Side-chain swaps in a minibinder against a Flavobacteriales lipid-binding protein

The surface that the binder covered on its target, a lipid-binding protein from Flavobacteriales, consisted of β-strands and an adjoining loop, with a mixture of nonpolar, polar and charged side chains. The binder was a helical miniprotein of 69 residues. A script chose the swaps and applied each set to the best design so far. No experimental affinity data underlie this account, in which every structure and outcome is a computed prediction.

Target sequence: MKTNFVYTIFLFFSLFAFSQTNFDLEKSKVKWTGKKITNASHWGHINFTKADITFDGDAISTGNFIVDMTSISVDDISGGGKNRLENHLKDDDFFSVDKFNNAELEILEKSEMIDNKYLIEANLTIKGITNPITFEMTQVADDSYKAKLIFDRSKYDVQYRSGSFFENLGDRLILDDVELEVTLVK

Starting binder sequence: PPRSREEALDRGRRAIARIPEDSDPDDLRVRRDFMEALVEYARLARAAGVSRSEAQRLMLEEYNAFLSR

Predicted complex (target, then binder):
Amino acid sequence: MKTNFVYTIFLFFSLFAFSQTNFDLEKSKVKWTGKKITNASHWGHINFTKADITFDGDAISTGNFIVDMTSISVDDISGGGKNRLENHLKDDDFFSVDKFNNAELEILEKSEMIDNKYLIEANLTIKGITNPITFEMTQVADDSYKAKLIFDRSKYDVQYRSGSFFENLGDRLILDDVELEVTLVK
Amino acid sequence: PPRSREEALDRGRRAIARIPEDSDPDDLRVRRDFMEALVEYARLARAAGVSRSEAQRLMLEEYNAFLSR
Repeated sequence: MKTNFVYTIFLFFSLFAFSQTNFDLEKSKVKWTGKKITNASHWGHINFTKADITFDGDAISTGNFIVDMTSISVDDISGGGKNRLENHLKDDDFFSVDKFNNAELEILEKSEMIDNKYLIEANLTIKGITNPITFEMTQVADDSYKAKLIFDRSKYDVQYRSGSFFENLGDRLILDDVELEVTLVK
Repeated sequence: PPRSREEALDRGRRAIARIPEDSDPDDLRVRRDFMEALVEYARLARAAGVSRSEAQRLMLEEYNAFLSR
């Protein structure tokens, strides 16, 4: 009877291996890269306001990430050019950040870790529009993860110089695919 | 409509095969397209009764094979 009670307690504790990680919002980063059809590019960052994963052992059970869209920066140039592009990204031609202050990613499916990798199925919300997205996340150290995502801005009504909304843009065309490199640090 | 687990998995493998074999696995757009095909594969497997964790294992096996090209 006592032996069975000990085994029951042990099994009960091993079934509750859930842990929530609140990532360090200052060490964790989102880097964006946008490109014209000519391969000319700009890049910068966006700050997290929430970055949380609930683990079940090594598996990801849930996760929720929020970025402050008013924090979007252009970091490959300086001075007036930087300021003009940052302001343009924040206005109604792009992300309308006064109306849509946040973007959000919510992990939809439990994801198993294999070879330090997860394949993540999530919902991405930008400008109040939600679309599914799939991406790889890799554990690169005990306390850190990296992910690379590509989203199609035209599915979020980001129209400026988009071939999905306008014809005959020529060399002015800005690619619809936006590349994100995410670093998460505990 | 697939009538068996094996038929569903075969349809899933055909979805993956639409990604050209000479594609560069380091190209992020190729990776995105391959991952989208993997999601379709997993959906077909789950519809045929494969468990969620087994379907995800199948996806990751195919993804690792793709990366090894």

The first design combined R31F and R46L in binder helix 2, and it ranked lower than the start. Both swaps exchanged a positive charge for a hydrophobic side chain. Neither this design nor the start could be placed reliably on the target, so no contact could account for the difference.

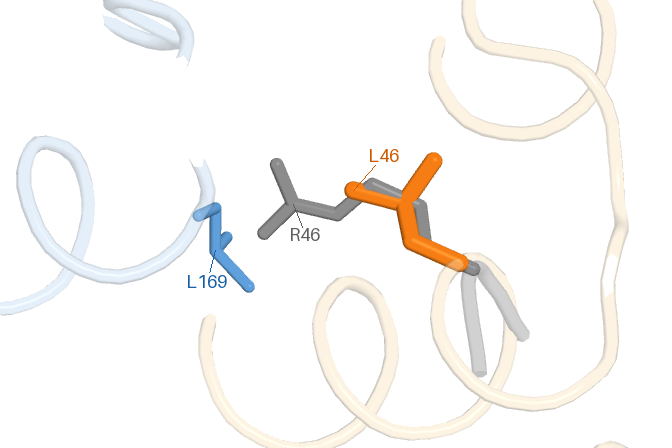
Binder swap R46L with target L169, the two designs overlaid; in all close-ups the old side chain is gray, the new one orange and target residues blue. The close-ups each come from a single predicted structure, whose polar contacts are dashed; the text follows the consensus of the predictions, so the two can differ.

R29K in binder helix 2, together with Y63R in helix 3, had a negative predicted effect. The first swap conserved a charge, and the second replaced an aromatic ring with a flexible cation. The binding mode remained uncertain, and neither swap could be singled out.

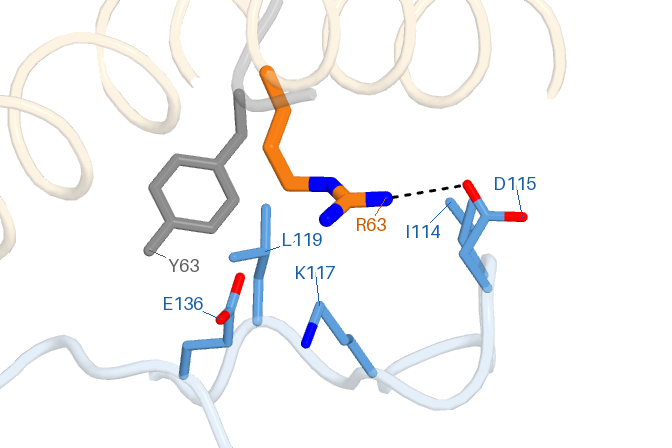
Binder swap Y63R with target I114, D115, K117, L119 and E136.

Pairing R29Y with M35E in binder helix 2 was predicted to be damaging. The helix lost a positive charge and gained a negative one where a nonpolar methionine had been. With no dependable model of the complex, the cause stayed open.

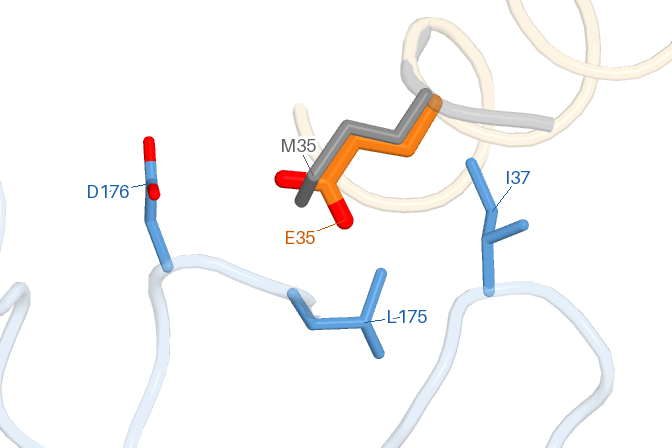
Binder swap M35E with target I37, L175 and D176, the two designs overlaid.

The single swap L28G in binder helix 2 lowered predicted affinity. Glycine offers no side chain for packing and tends to loosen helices. Either property might have mattered, but there were no trustworthy contacts to compare.

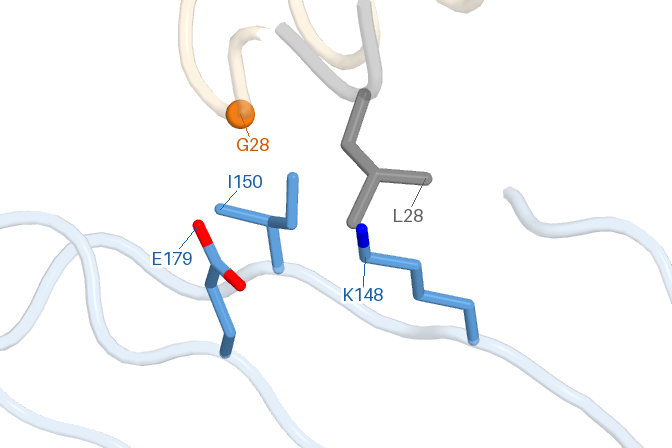
Binder swap L28G with target K148, I150 and E179.

Y63G, made alone in binder helix 3, was predicted to destabilize the complex. It removed an aromatic ring and its hydroxyl while making the backbone more flexible. The binder still had no settled position from which to judge these changes.

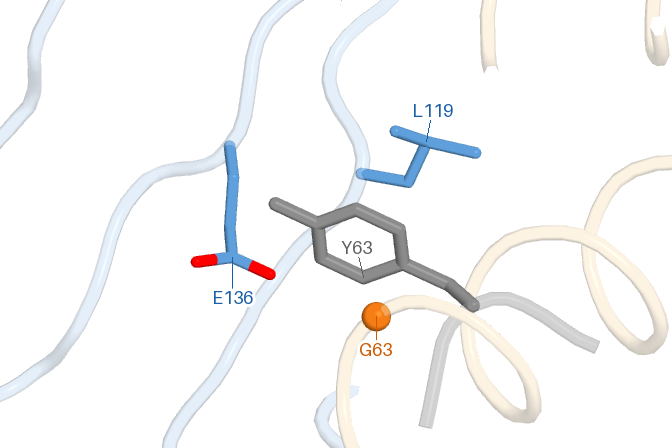
Binder swap Y63G with target L119 and E136.

A design carrying M35Y and Y63L ranked about level with the start and was not carried forward. Both binder positions kept bulky, uncharged side chains, which may be why it fared better than the designs with a charge or a glycine there. Its placement was too uncertain to check that inference.

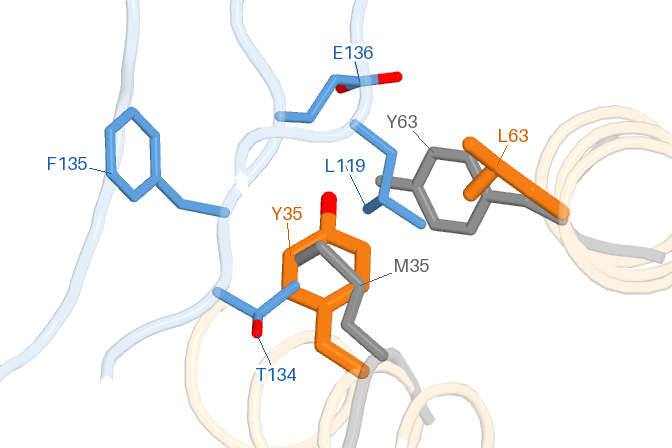
Binder swaps M35Y and Y63L with target L119, T134, F135 and E136.

With R29F alone in binder helix 2, predicted affinity was lower. A hydrophobic ring took the place of a charged side chain that favors helices, and no well-defined interface emerged to explain the result.

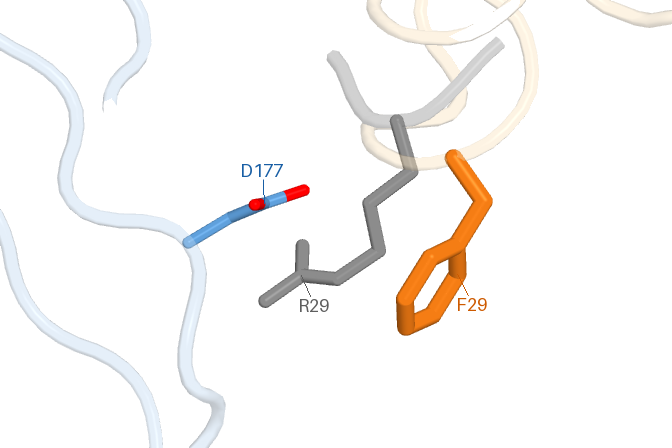
Binder swap R29F with target D177, the two designs overlaid.

The combination of R29Q in binder helix 2 and R57K in helix 3 ranked lower, again without a clear binding mode. Lysine, tyrosine, phenylalanine and glutamine at binder position 29 had now all appeared in lower-ranking designs. This suggested a preference for arginine, although only phenylalanine had been tested alone. The start remained the best design so far.

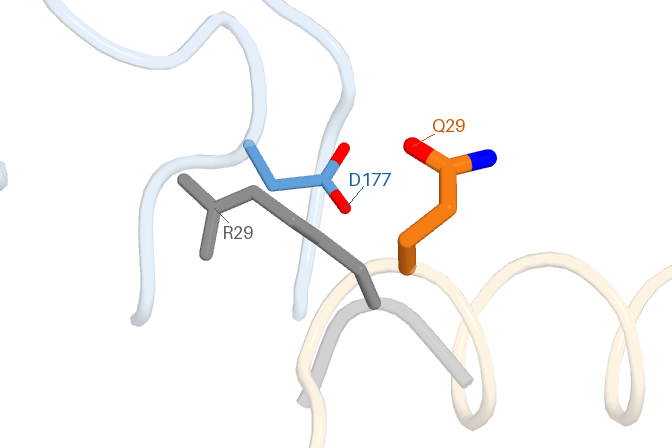
Binder swap R29Q with target D177, the two designs overlaid.

I19V in a binder loop and V39T in helix 2 were together predicted to be advantageous, and both were carried forward. The binder now took a defined position on the target. Its V19 made no persistent contact, whereas its T39 formed a hydrogen bond to target T134 on a strand. Threonine has nearly the shape of valine but carries a hydroxyl in place of a methyl group, which suits a polar neighbor. V39T was thus the more obvious explanation, but it was not tested alone, and I19V could have acted through the binder's fold.

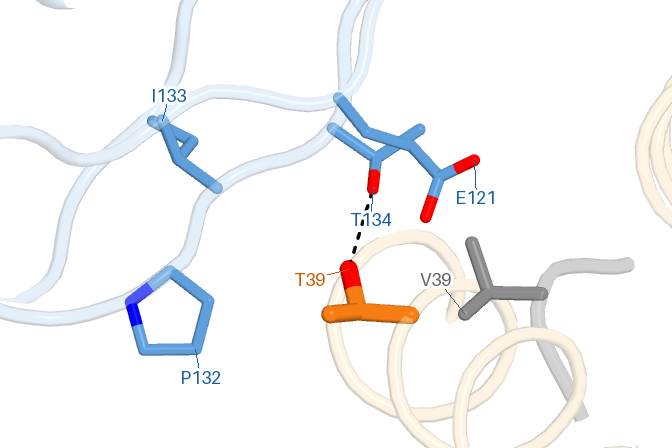
Binder swap V39T with target E121, P132, I133 and T134.

L28F in binder helix 2, combined with R52S in helix 3, was predicted to destabilize the complex. In the best design so far, binder L28 rested against target I150, and binder R52 formed a salt bridge with target E109 in the loop. After the swaps, the binder could no longer be placed with confidence. Serine is short and uncharged and cannot replace that bridge, while phenylalanine may have fitted poorly where leucine sat. Either or both could have been responsible.

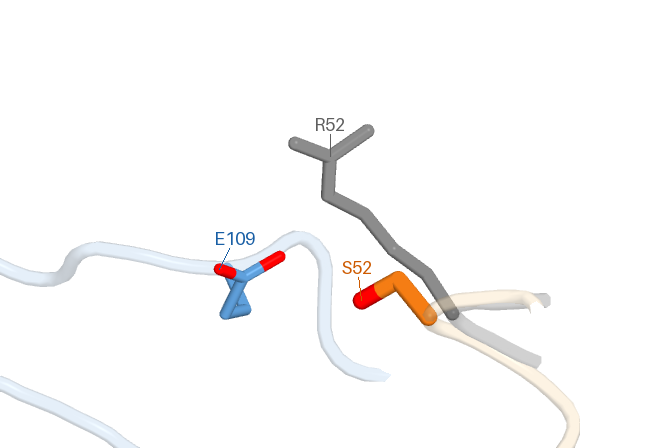
Binder swap R52S with target E109, the two designs overlaid.

Q56R in binder helix 3 gave much higher predicted affinity and was kept. The glutamine had lain against target S111 and hydrogen-bonded to it, as well as to the backbone of target E112 and L119. Arginine preserved the packing against S111 and the bond to the L119 backbone, and it added salt bridges with target E112 and E121. Its long, positively charged side chain thus linked a glutamate in the loop to one on a strand, a plausible source of the large gain.

Contacts also shifted along binder helix 2. Binder M35 and L38 came to lie against target L119, and binder R31 left target I150 for a salt bridge with target E136. A backbone hydrogen bond between binder R29 and target D177 disappeared, as did the packing of binder R32 against target D152. Some of the benefit may therefore have come from this wider adjustment.

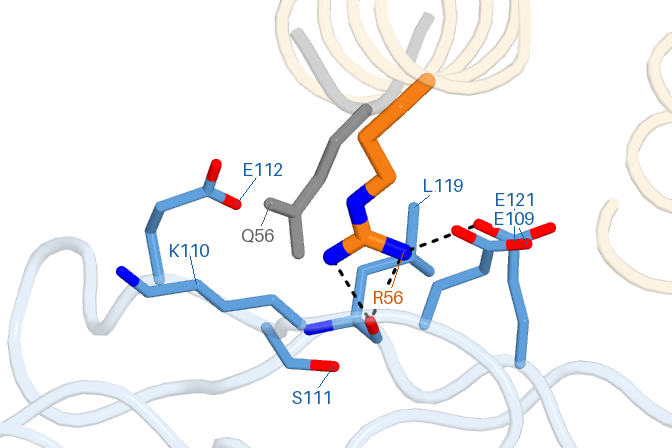
Binder swap Q56R with target E109, K110, S111, E112, L119 and E121.

R32N in binder helix 2 was predicted to be tolerated, with no clear gain, and arginine was retained. Asparagine still touched target I150 but gave up the salt bridge with target D177. Elsewhere, binder R46 stopped packing against target E109, and binder R56 lost its bridge to target E112. These contacts seemed dispensable, as salt bridges exposed to water often are.

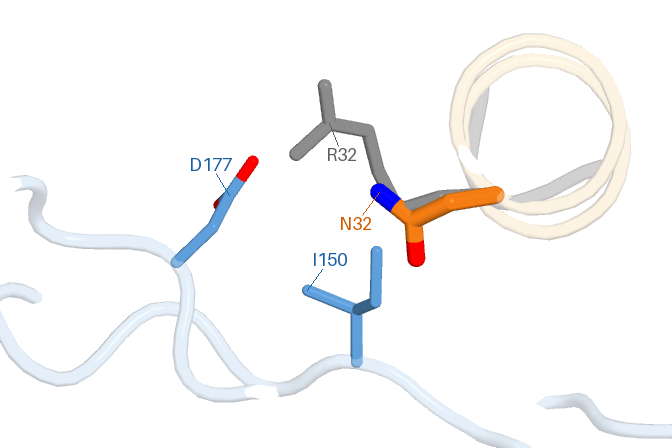
Binder swap R32N with target I150 and D177.

L60E in binder helix 3 left predicted affinity about the same and was not adopted. Leucine had contacted target L119, whereas glutamate found no lasting partner. Binder R56 gained a hydrogen bond to target S111 and lost its bridge to target E112. Since even an acidic replacement cost nothing evident, leucine had probably contributed little at this position.

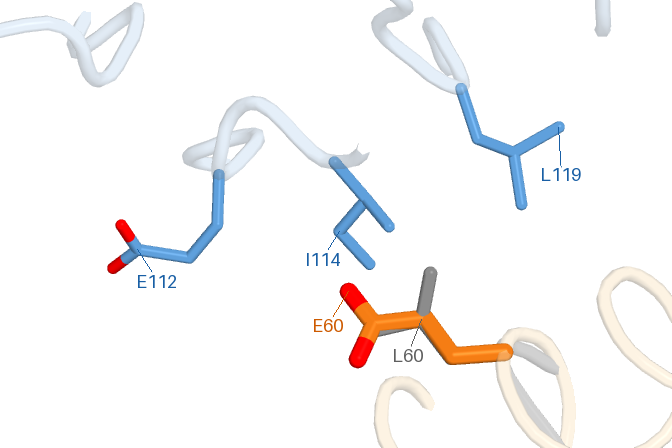
Binder swap L60E with target E112, I114 and L119.

For R56L in binder helix 3, the predicted effect was strongly negative, and the binder lost its defined placement. A leucine side chain can form neither the salt bridges with target E112 and E121 nor the hydrogen bond to the backbone of target L119. The residues tried here were consistent with a need for polar interactions: glutamine supplied hydrogen bonds, arginine added a complementary charge, and leucine offered neither.

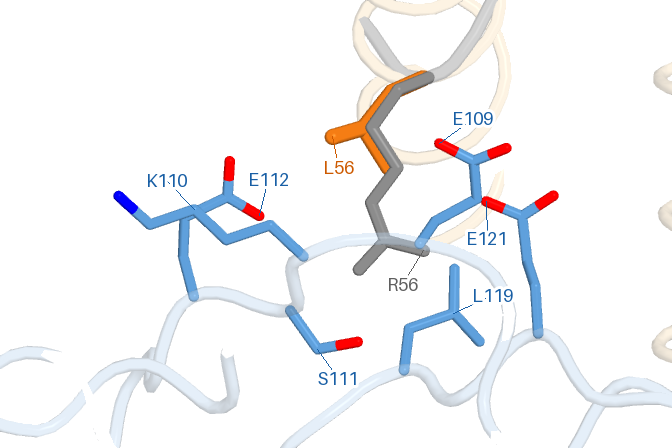
Binder swap R56L with target E109, K110, S111, E112, L119 and E121, the two designs overlaid.

L60W in binder helix 3 was predicted to stabilize the complex and was kept. Leucine had reached only target L119, but tryptophan spread across target I114, K117, Y118 and L119 and formed a hydrogen bond to target E112. Its indole ring combines a broad nonpolar face with an NH donor. This fitted the neutral result of L60E: the position apparently bordered a patch that neither leucine nor glutamate used well. A position that tolerates losing its contact can still have something to gain.

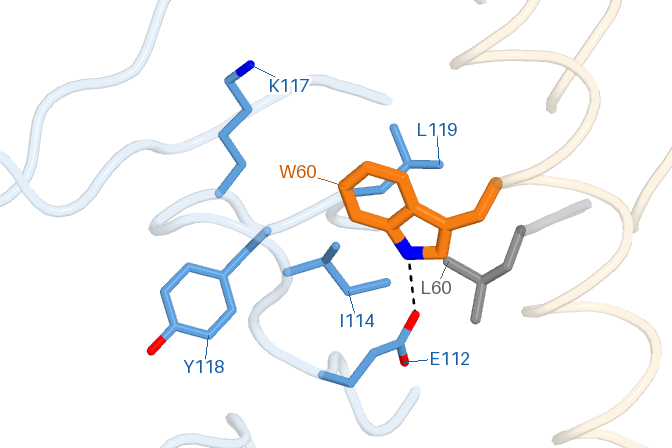
Binder swap L60W with target E112, I114, K117, Y118 and L119.

The best design overall carried I19V, V39T, Q56R and L60W. It ranked far higher than the start, and its interface was modelled with confidence.

Final binder sequence: PPRSREEALDRGRRAIARVPEDSDPDDLRVRRDFMEALTEYARLARAAGVSRSEARRLMWEEYNAFLSR

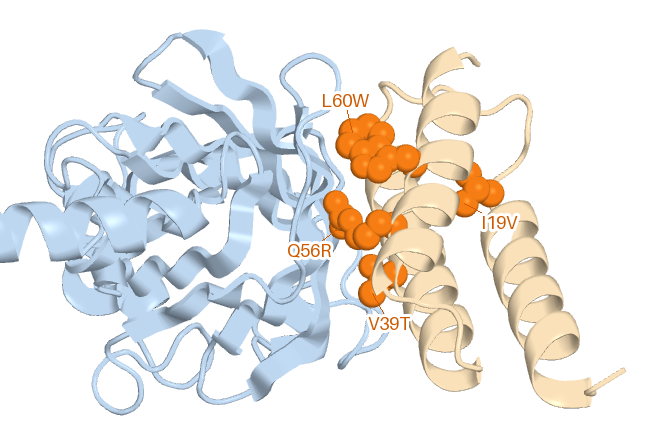
The whole final complex, with the target pale blue, the binder pale orange and the side chains that differ from the start as orange spheres.

Taken together, the predictions favored positive charge facing target E109, E112 and E121. Arginine at binder position 56 had the strongest support, while binder R46 bridged to target E109 and E121, and binder R52 to target E109. They also favored tryptophan at binder position 60, beside target L119, around which binder M35, L38, M59 and Y63 packed as well. A small hydroxyl-bearing residue at binder position 39 suited target T134, although its benefit was seen only together with I19V.

The rest of the modelled interface was less well tested. Binder Y63 hydrogen-bonded to target E136, binder E36 paired with target K155, and binder L28 and R32 covered target I150, with the charge at position 32 appearing optional. The predictions most clearly disfavored leucine at binder position 56, and they also went against glycine at 28 or 63 and phenylalanine at 29. On the weaker evidence of paired swaps, they favored keeping binder R52 and leaving positions 35 and 63 bulky and uncharged.